The starting design is an antibody Fv set against an HTH arsR-type domain-containing protein from Thermococcaceae. Every binding outcome here, like every structure, comes from prediction rather than measurement.

Target: MEELKEIMKSHILGNPVRLGIMIFLLPRRKAPFSQIQKVLDLTPGNLDSHIRVLERNGLVKTYKVIADRPRTVVEITDFGMEEAKRFLSSLKAVIDGLDL

Starting design: VH: DVQLQESGPSLVKPSQTLSLTCSVTGDSIDRHYWSWIRKFPGNRLEYMGYVNSSGSTYYNPSLKSRISITRDTSKNQYYLDLNSVTTEDTATYYCANLSGDYWGQGTLVTVSA VL: DIVLTQSPATLSVTPGNSVSLSCRASQSVGDNLHWYQQKSHESPRLLIKFAKFRESGIPSRFSGSGSGTDFTLSINSVETEDFGMYFCQQYESQNTTFGGGTKLEIK

The predicted pose of the binder on its target:
Amino acid sequence: MEELKEIMKSHILGNPVRLGIMIFLLPRRKAPFSQIQKVLDLTPGNLDSHIRVLERNGLVKTYKVIADRPRTVVEITDFGMEEAKRFLSSLKAVIDGLDL
Amino acid sequence: DVQLQESGPSLVKPSQTLSLTCSVTGDSIDRHYWSWIRKFPGNRLEYMGYVNSSGSTYYNPSLKSRISITRDTSKNQYYLDLNSVTTEDTATYYCANLSGDYWGQGTLVTVSA
Amino acid sequence: DIVLTQSPATLSVTPGNSVSLSCRASQSVGDNLHWYQQKSHESPRLLIKFAKFRESGIPSRFSGSGSGTDFTLSINSVETEDFGMYFCQQYESQNTTFGGGTKLEIK
């Protein structure tokens, strides 16, 4: 029951959009903002709002890279990977207990 | 605009528990990870620990047996309890968000007989 | 624990000159290194995050560089308001630590 309480109270990583962003970034480490937007089917404003929440809490960082023009990259931080794995481990424990 | 304010006693006797409150205004405490930091005489900073948005904690190993960080979302407050204090715990105590964008003003706590 | 060693402990400078402050980590922290300023009777103020990204509202005379174990905070043309303590912080892992600080004072 402690894992379920943790999941229910997790306002940052328990949000479906932000969890999706973190899951997308975990194996990739980083991605262009536009790629995340397309893959997760989000408006630019919606994605930007969620990225700012994640960045304010040290879970991701953003920066520009120069290609043919400046592009914004979103990268999961080492802290963000640890926190996402911690949350996902709690979720996995709950799921394993459900005999699905 | 997020604002933080520490409150609690300025004097604590050795062997007692130091208890501080951080009151947060301008946003819900559920939207941030929160930490306690202290500054000793001589300007050395020590990170004490944090609580994440789900209530899970991490504590500095040097404090782990003595420290507790908790929160009350209905009051928009989070707390520090430090057990069994000694004069070496005399410091200015700060609440801050984990990323360091917002800090309280700090509160000096003196541990003395 | 990751130990952050800042040098020098005290740095005296005449306003208008430029300085560099060093932070060395006992093991690699990647770019997970942040710089704070703390003036007398004030709370710490975040200057630089992730080694090189200036926080909003921080003057452009502040810049950060380095990665891994060796990091530098540079202040070009020091102003009188810049005197005070400077701390580095790492939080690559959950166990976040601070350096011992560098005092920047008027020469």

Numbering is sequential along each chain. Binder residues are marked VH or VL, and unmarked residues belong to the target.

VH Tyr33 lies against a hydrophobic patch of Ile12, Leu59 and Phe79, and joins VH Tyr50 and VH Asn52 in hydrogen bonding to Glu83. The VH loops also reach His11 and the helix end at Arg56 and Asn57. VL covers Lys61, Tyr63 and Thr77 on the strands, with a salt bridge from VL Asp31 to Lys61, and extends to Asp78 and Glu82.

The first design carries VH Y33W/Y50H, replacing two tyrosines that touch Phe79 and hydrogen bond to Glu83. In this variant, the binder's predicted hold is far weaker, and no reliable pose emerges. Losing both hydroxyls while changing both ring sizes probably spoils the fit, though the mutations cannot be judged separately.

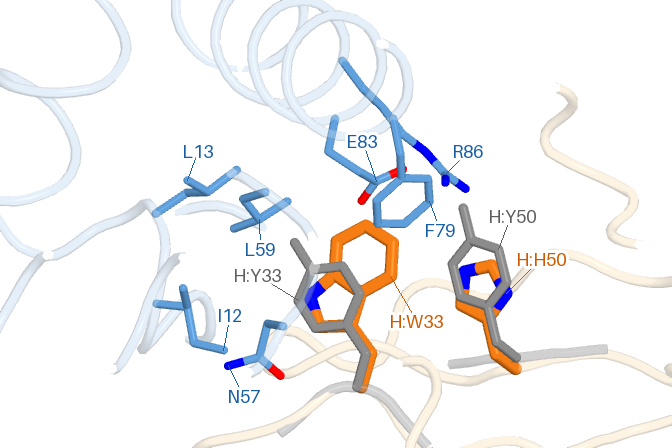
VH Y33W/Y50H laid onto the earlier pose near Ile12, Phe79 and Glu83, with old side chains gray, new ones orange and target residues blue. Each close-up shows one of several predicted models, with close polar atoms joined by dashes; the text goes by what most predictions agree on, which may be fewer bonds.

Next, VL Q94L replaces a glutamine that hydrogen bonds to Glu83 and, through its backbone, to Glu82. The binding outlook is likely negative, and the model cannot place the binder with confidence. Leucine has no polar side-chain group to offer Glu83, which may matter in this background.

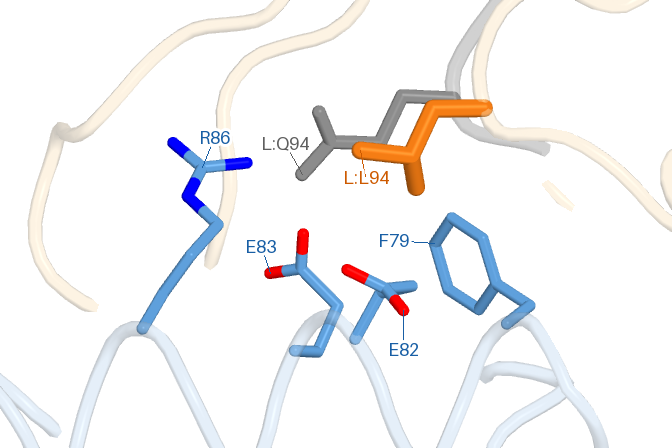
VL Q94L near Phe79, Glu82 and Glu83.

In VH L98W with VL E92K, the old leucine rests on Phe79 and the old glutamate sits near the like-charged Asp78. Assuming the binder acquires both, the complex is expected to be more stable. VH Trp98 keeps the Phe79 contact with a broader surface, while VL Lys92 turns repulsion into a salt bridge. Either could explain the gain, and both enter the running best.

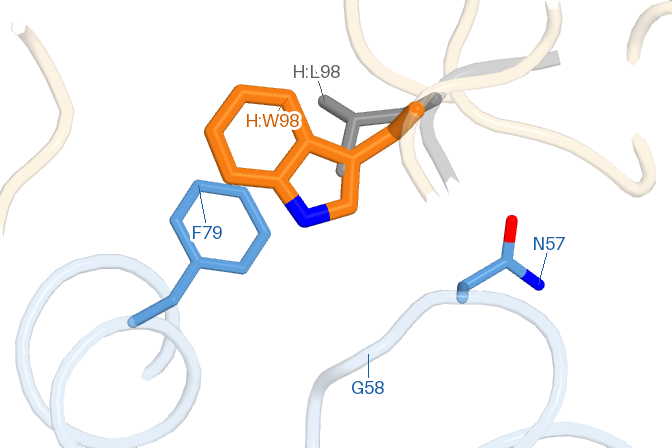
VH L98W near Asn57, Gly58 and Phe79.

VH S54G with VL S93T alters a serine lying against Glu6 and Ser10 and another that grazes Glu82. The prediction leaves the binder binding about as tightly, so neither is kept. VH Gly54 only skims the target and VL Thr93 remains marginal, suggesting that neither serine contributes much.

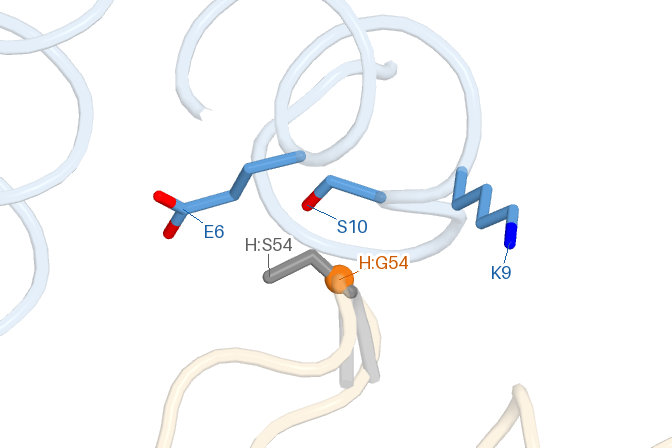
VH S54G near Glu6, Lys9 and Ser10.

VH Y58N with VL F50L replaces a tyrosine that brushes Arg86 and a phenylalanine spanning Lys61 and Thr77. With these included, the binder is predicted to track the running best closely, and they are set aside. VL Leu50 keeps only Lys61 and VL Phe53 leaves Tyr63, but gains elsewhere, including a hydrogen bond from VH Tyr50 to Arg86, may compensate.

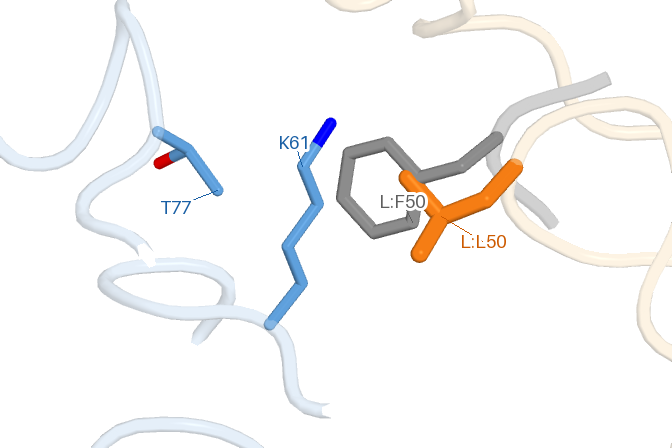
VL F50L near Lys61 and Thr77.

VH H32W/Y33Q/S99Y changes the histidine against Arg56, the tyrosine on the hydrophobic patch, and a serine that hydrogen bonds to the backbone of Arg56 and Gly58. The modelled hold loosens drastically, leaving no dependable pose. Glutamine plausibly covers the patch poorly, and two larger rings may crowd the helix end.

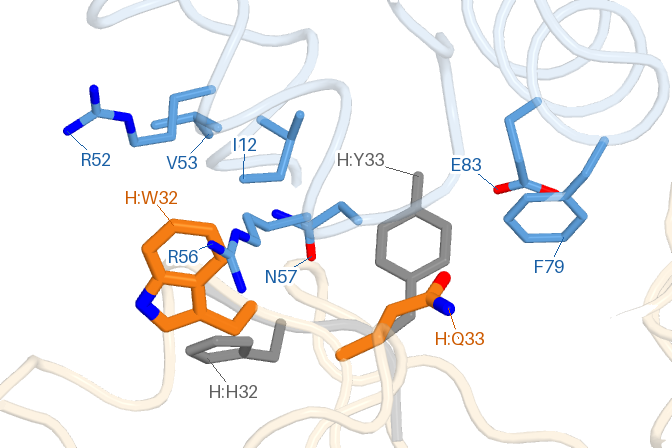
VH Y33Q and H32W near Ile12, Arg56, Asn57 and Phe79.

VH H32Y/S54G/S56G revisits the Arg56 contact and removes two serines beside Glu6, of which VH Ser56 hydrogen bonds to it and touches Arg86. In this variant, the predicted hold is stronger, and all three mutations are carried forward. VH Tyr32 lies against Arg56, where an aromatic face suits the guanidinium group, while the glycines make little contact. Since VH S54G appeared earlier in a neutral pair, the tyrosine or a more adaptable loop may be responsible.

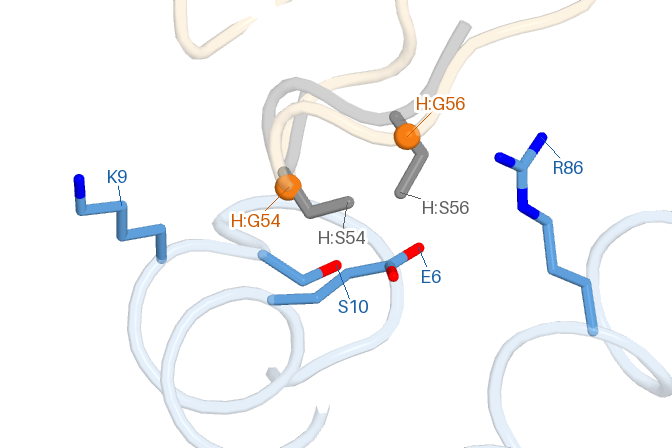
VH S54G/S56G near Glu6, Ser10 and Arg86.

VH Y50W/S99Y with VL K92Y replaces the tyrosine at Phe79 and Glu83, the serine bonded to the target backbone, and the lysine paired with Asp78. The binding outlook is likely very negative, with no trustworthy pose. Three well-placed polar side chains give way to bulkier rings, so lost bonds and crowding are both plausible causes.

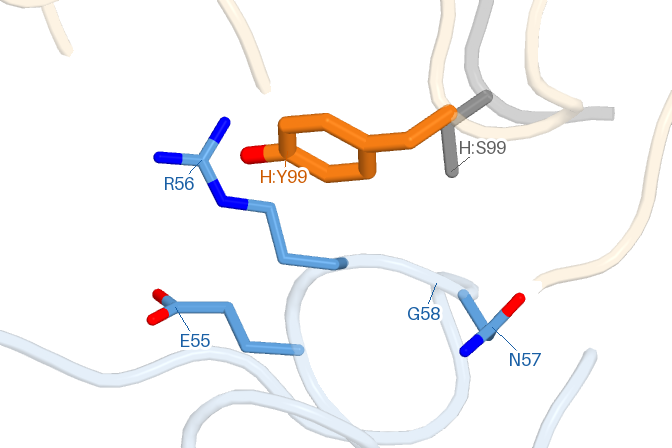
VH S99Y near Arg56, Asn57 and Gly58.

VH Y33Q/N52S alters two hydrogen-bond partners of Glu83, the first also covering Ile12, Leu59 and Phe79. With these mutations, the complex is expected to be far less stable. VH Gln33 retains only its backbone bond to Asn57, VH Ser52 makes no lasting contact, and VH Tyr50 loses Glu83 too. The hydrophobic contacts and the polar network appear to depend on each other.

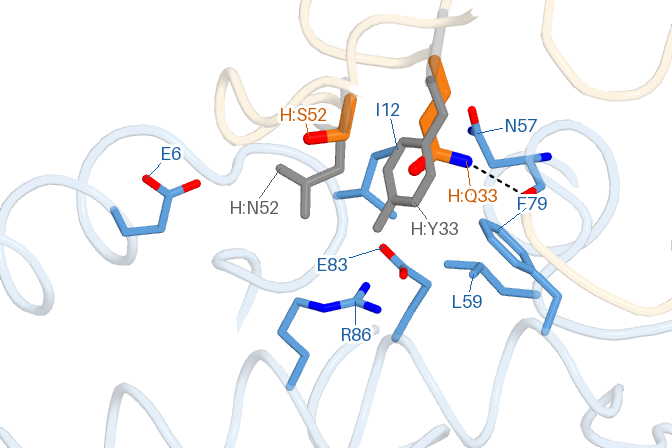
VH Y33Q/N52S near Ile12, Leu59, Phe79 and Glu83.

VH S99H with VL N32K replaces the serine bonded to Arg56 and Gly58 and an asparagine that hydrogen bonds to Asp78. The pair probably leaves the binder binding less tightly, according to the prediction. VH His99 leans on Arg56 without the backbone bonds, and VL Lys32 touches Thr77 but brings positive charge close to Lys61. Both sites seem better served by small, neutral, polar residues.

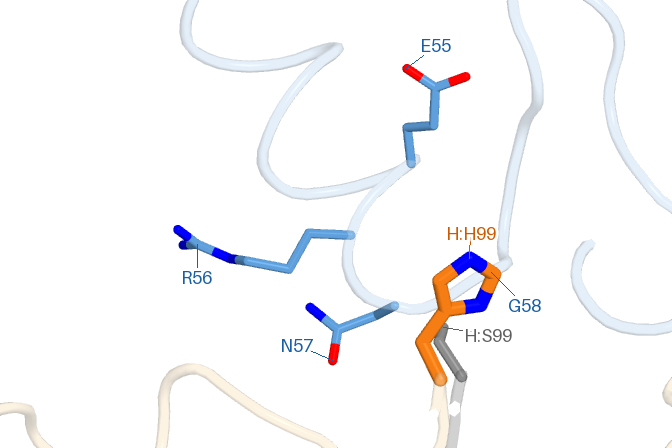
VH S99H near Arg56, Asn57 and Gly58.

VH R31N comes with VL Q94L. The arginine bonds to Asn57 through its backbone, while the glutamine by now only brushes Glu83 and Arg86. As long as both are included, the binder is predicted to outbind the running best, which it replaces. VH Asn31 keeps the backbone bond, and VL Leu94 settles against Phe79 and Glu82. VH Ser53 gains a bond to the His11 backbone, although VH Tyr33 loses its bond to Glu83. Unlike in the earlier VL Q94L design, the glutamine had no steady hydrogen bond to give up, which may explain the difference, but VH R31N could also contribute.

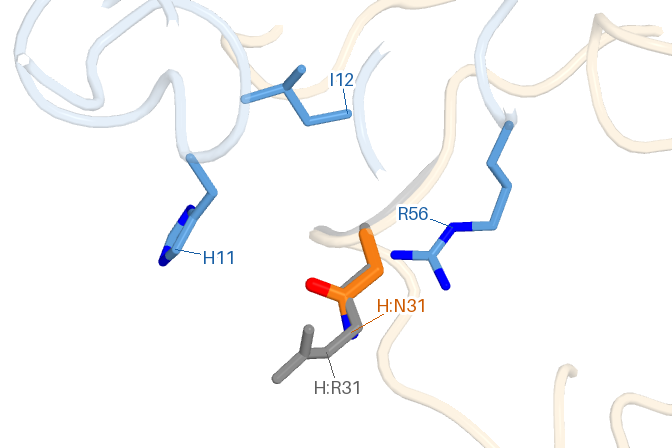
VH R31N near His11, Ile12 and Arg56.

VH W98F with VL F50V/L94V shrinks three hydrophobic side chains, which touch Phe79, Lys61 and Thr77, and Phe79 and Glu82, respectively. The computed hold loosens. VH Phe98 and VL Val94 keep their partners, the valine adding a backbone bond to Glu82, but VL Val50 scarcely reaches Lys61 and VL Asn32 loses its bond to Asp78. Less buried surface overall is a plausible cause.

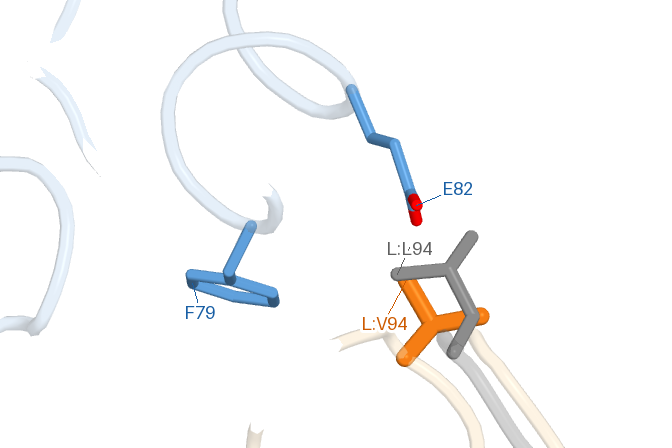
VL L94V near Phe79 and Glu82.

VH D30I replaces an aspartate that both touches and hydrogen bonds to His11. In this variant, the predicted hold is essentially unchanged, and the aspartate stays. Isoleucine keeps the contact without the bond, suggesting that the bond is dispensable.

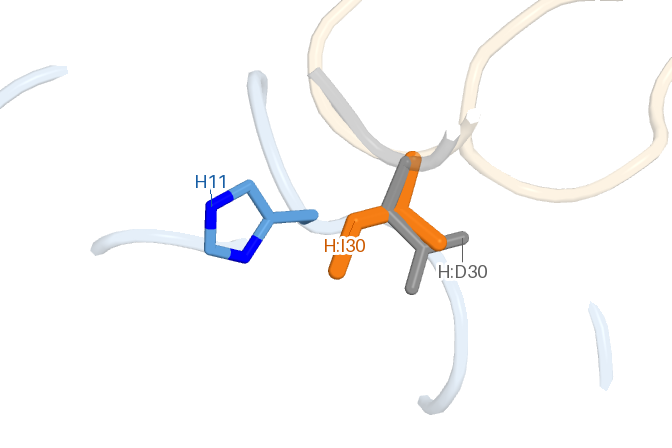
VH D30I beside His11.

VL F50Q puts a polar side chain in place of the ring on Lys61 and Thr77. The binding outlook is likely neutral, and it is not adopted. VL Gln50 still touches Lys61, and VH Tyr33 regains its bond to Glu83, while contacts with Gly58, Tyr63 and Asp78 are lost. As with leucine here, reaching Lys61 seems to be enough.

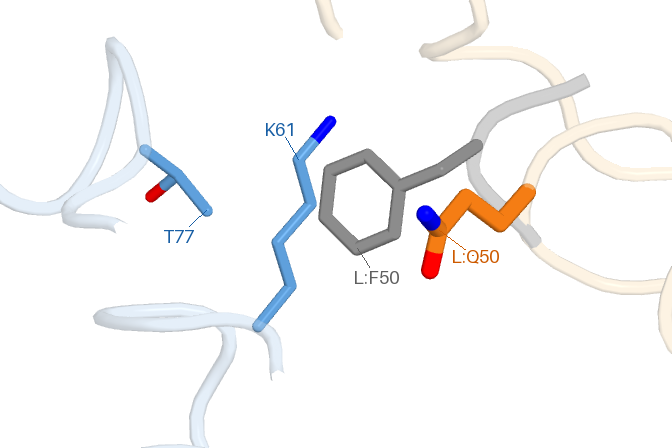
VL F50Q near Lys61 and Thr77.

VH D30I with VL V29I/F53T changes the His11 partner, a valine with no steady target contact, and the phenylalanine against Tyr63. The complex is expected to be about as stable as before, so the running best stands. VH Ile30 touches His11, neither new VL residue engages the target, and VH Tyr33 again bonds to Glu83. The Tyr63 contact appears expendable.

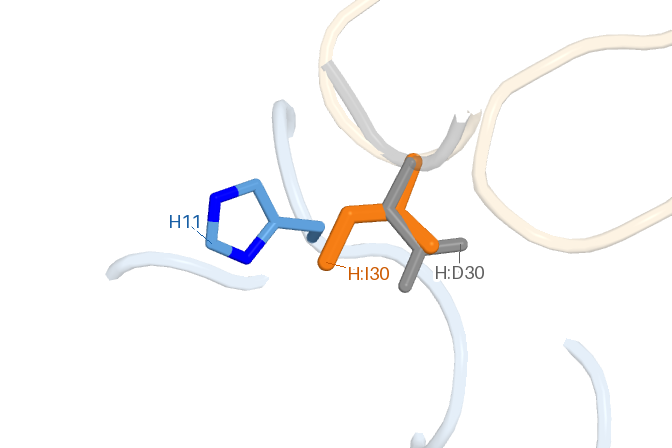
VH D30I beside His11.

VL Y91T replaces a tyrosine with no steady target contact. The prediction leaves the binder binding more tightly, and the mutation is kept. Threonine makes no steady contact either, so the contacts do not explain the gain. An indirect effect on the neighbouring loops is possible.

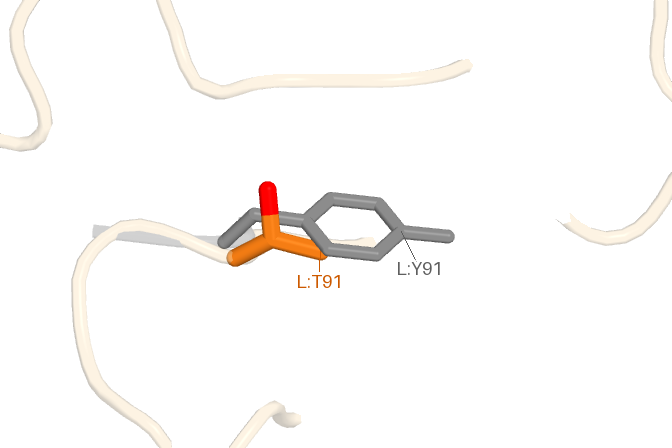
VL Y91T, with no target residue close enough to be drawn.

This design is the best overall, with a confidently modelled interface and far better predicted binding than the start. It carries VH R31N/H32Y/S54G/S56G/L98W and VL Y91T/E92K/Q94L.

Final design: VH: DVQLQESGPSLVKPSQTLSLTCSVTGDSIDNYYWSWIRKFPGNRLEYMGYVNSGGGTYYNPSLKSRISITRDTSKNQYYLDLNSVTTEDTATYYCANWSGDYWGQGTLVTVSA VL: DIVLTQSPATLSVTPGNSVSLSCRASQSVGDNLHWYQQKSHESPRLLIKFAKFRESGIPSRFSGSGSGTDFTLSINSVETEDFGMYFCQQTKSLNTTFGGGTKLEIK

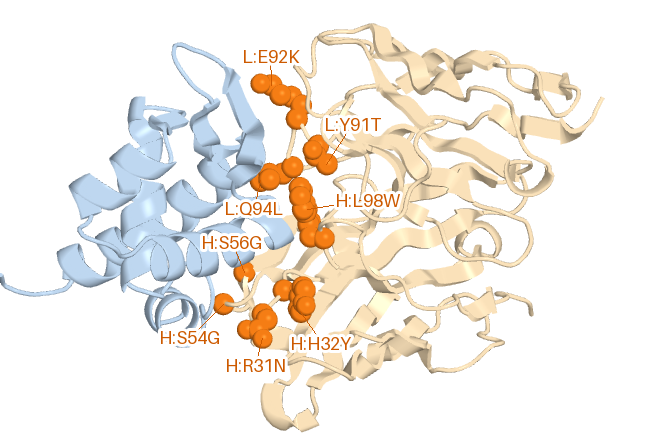
The final complex, with the target pale blue, the binder pale orange and side chains that differ from the start as orange spheres.

The predictions favor a binder built around Phe79 and Glu83. VH Tyr33 covers the hydrophobic patch, VH Tyr50 and VH Asn52 hydrogen bond to Glu83, and VH Trp98 and VL Leu94 add hydrophobic surface around Phe79, though the leucine was favorable only in a later background and alongside another mutation. The helix end appears to suit tyrosine at VH 32 and a small hydrogen-bonding serine at VH 99. Charges are best matched locally, with VL Lys92 at Asp78, VL Asp31 at Lys61 and a neutral VL Asn32 between the two. A small threonine is preferred to tyrosine at VL 91, while VH 30, VH 54 and VL 53 are tolerant, as is VL 50 provided it reaches Lys61. The changes to avoid, although seen mostly in combination, are replacing VH Tyr33 or VH Tyr50, putting a ring at VH 99, shrinking several hydrophobic contacts at once, and placing like charges beside Asp78 or Lys61.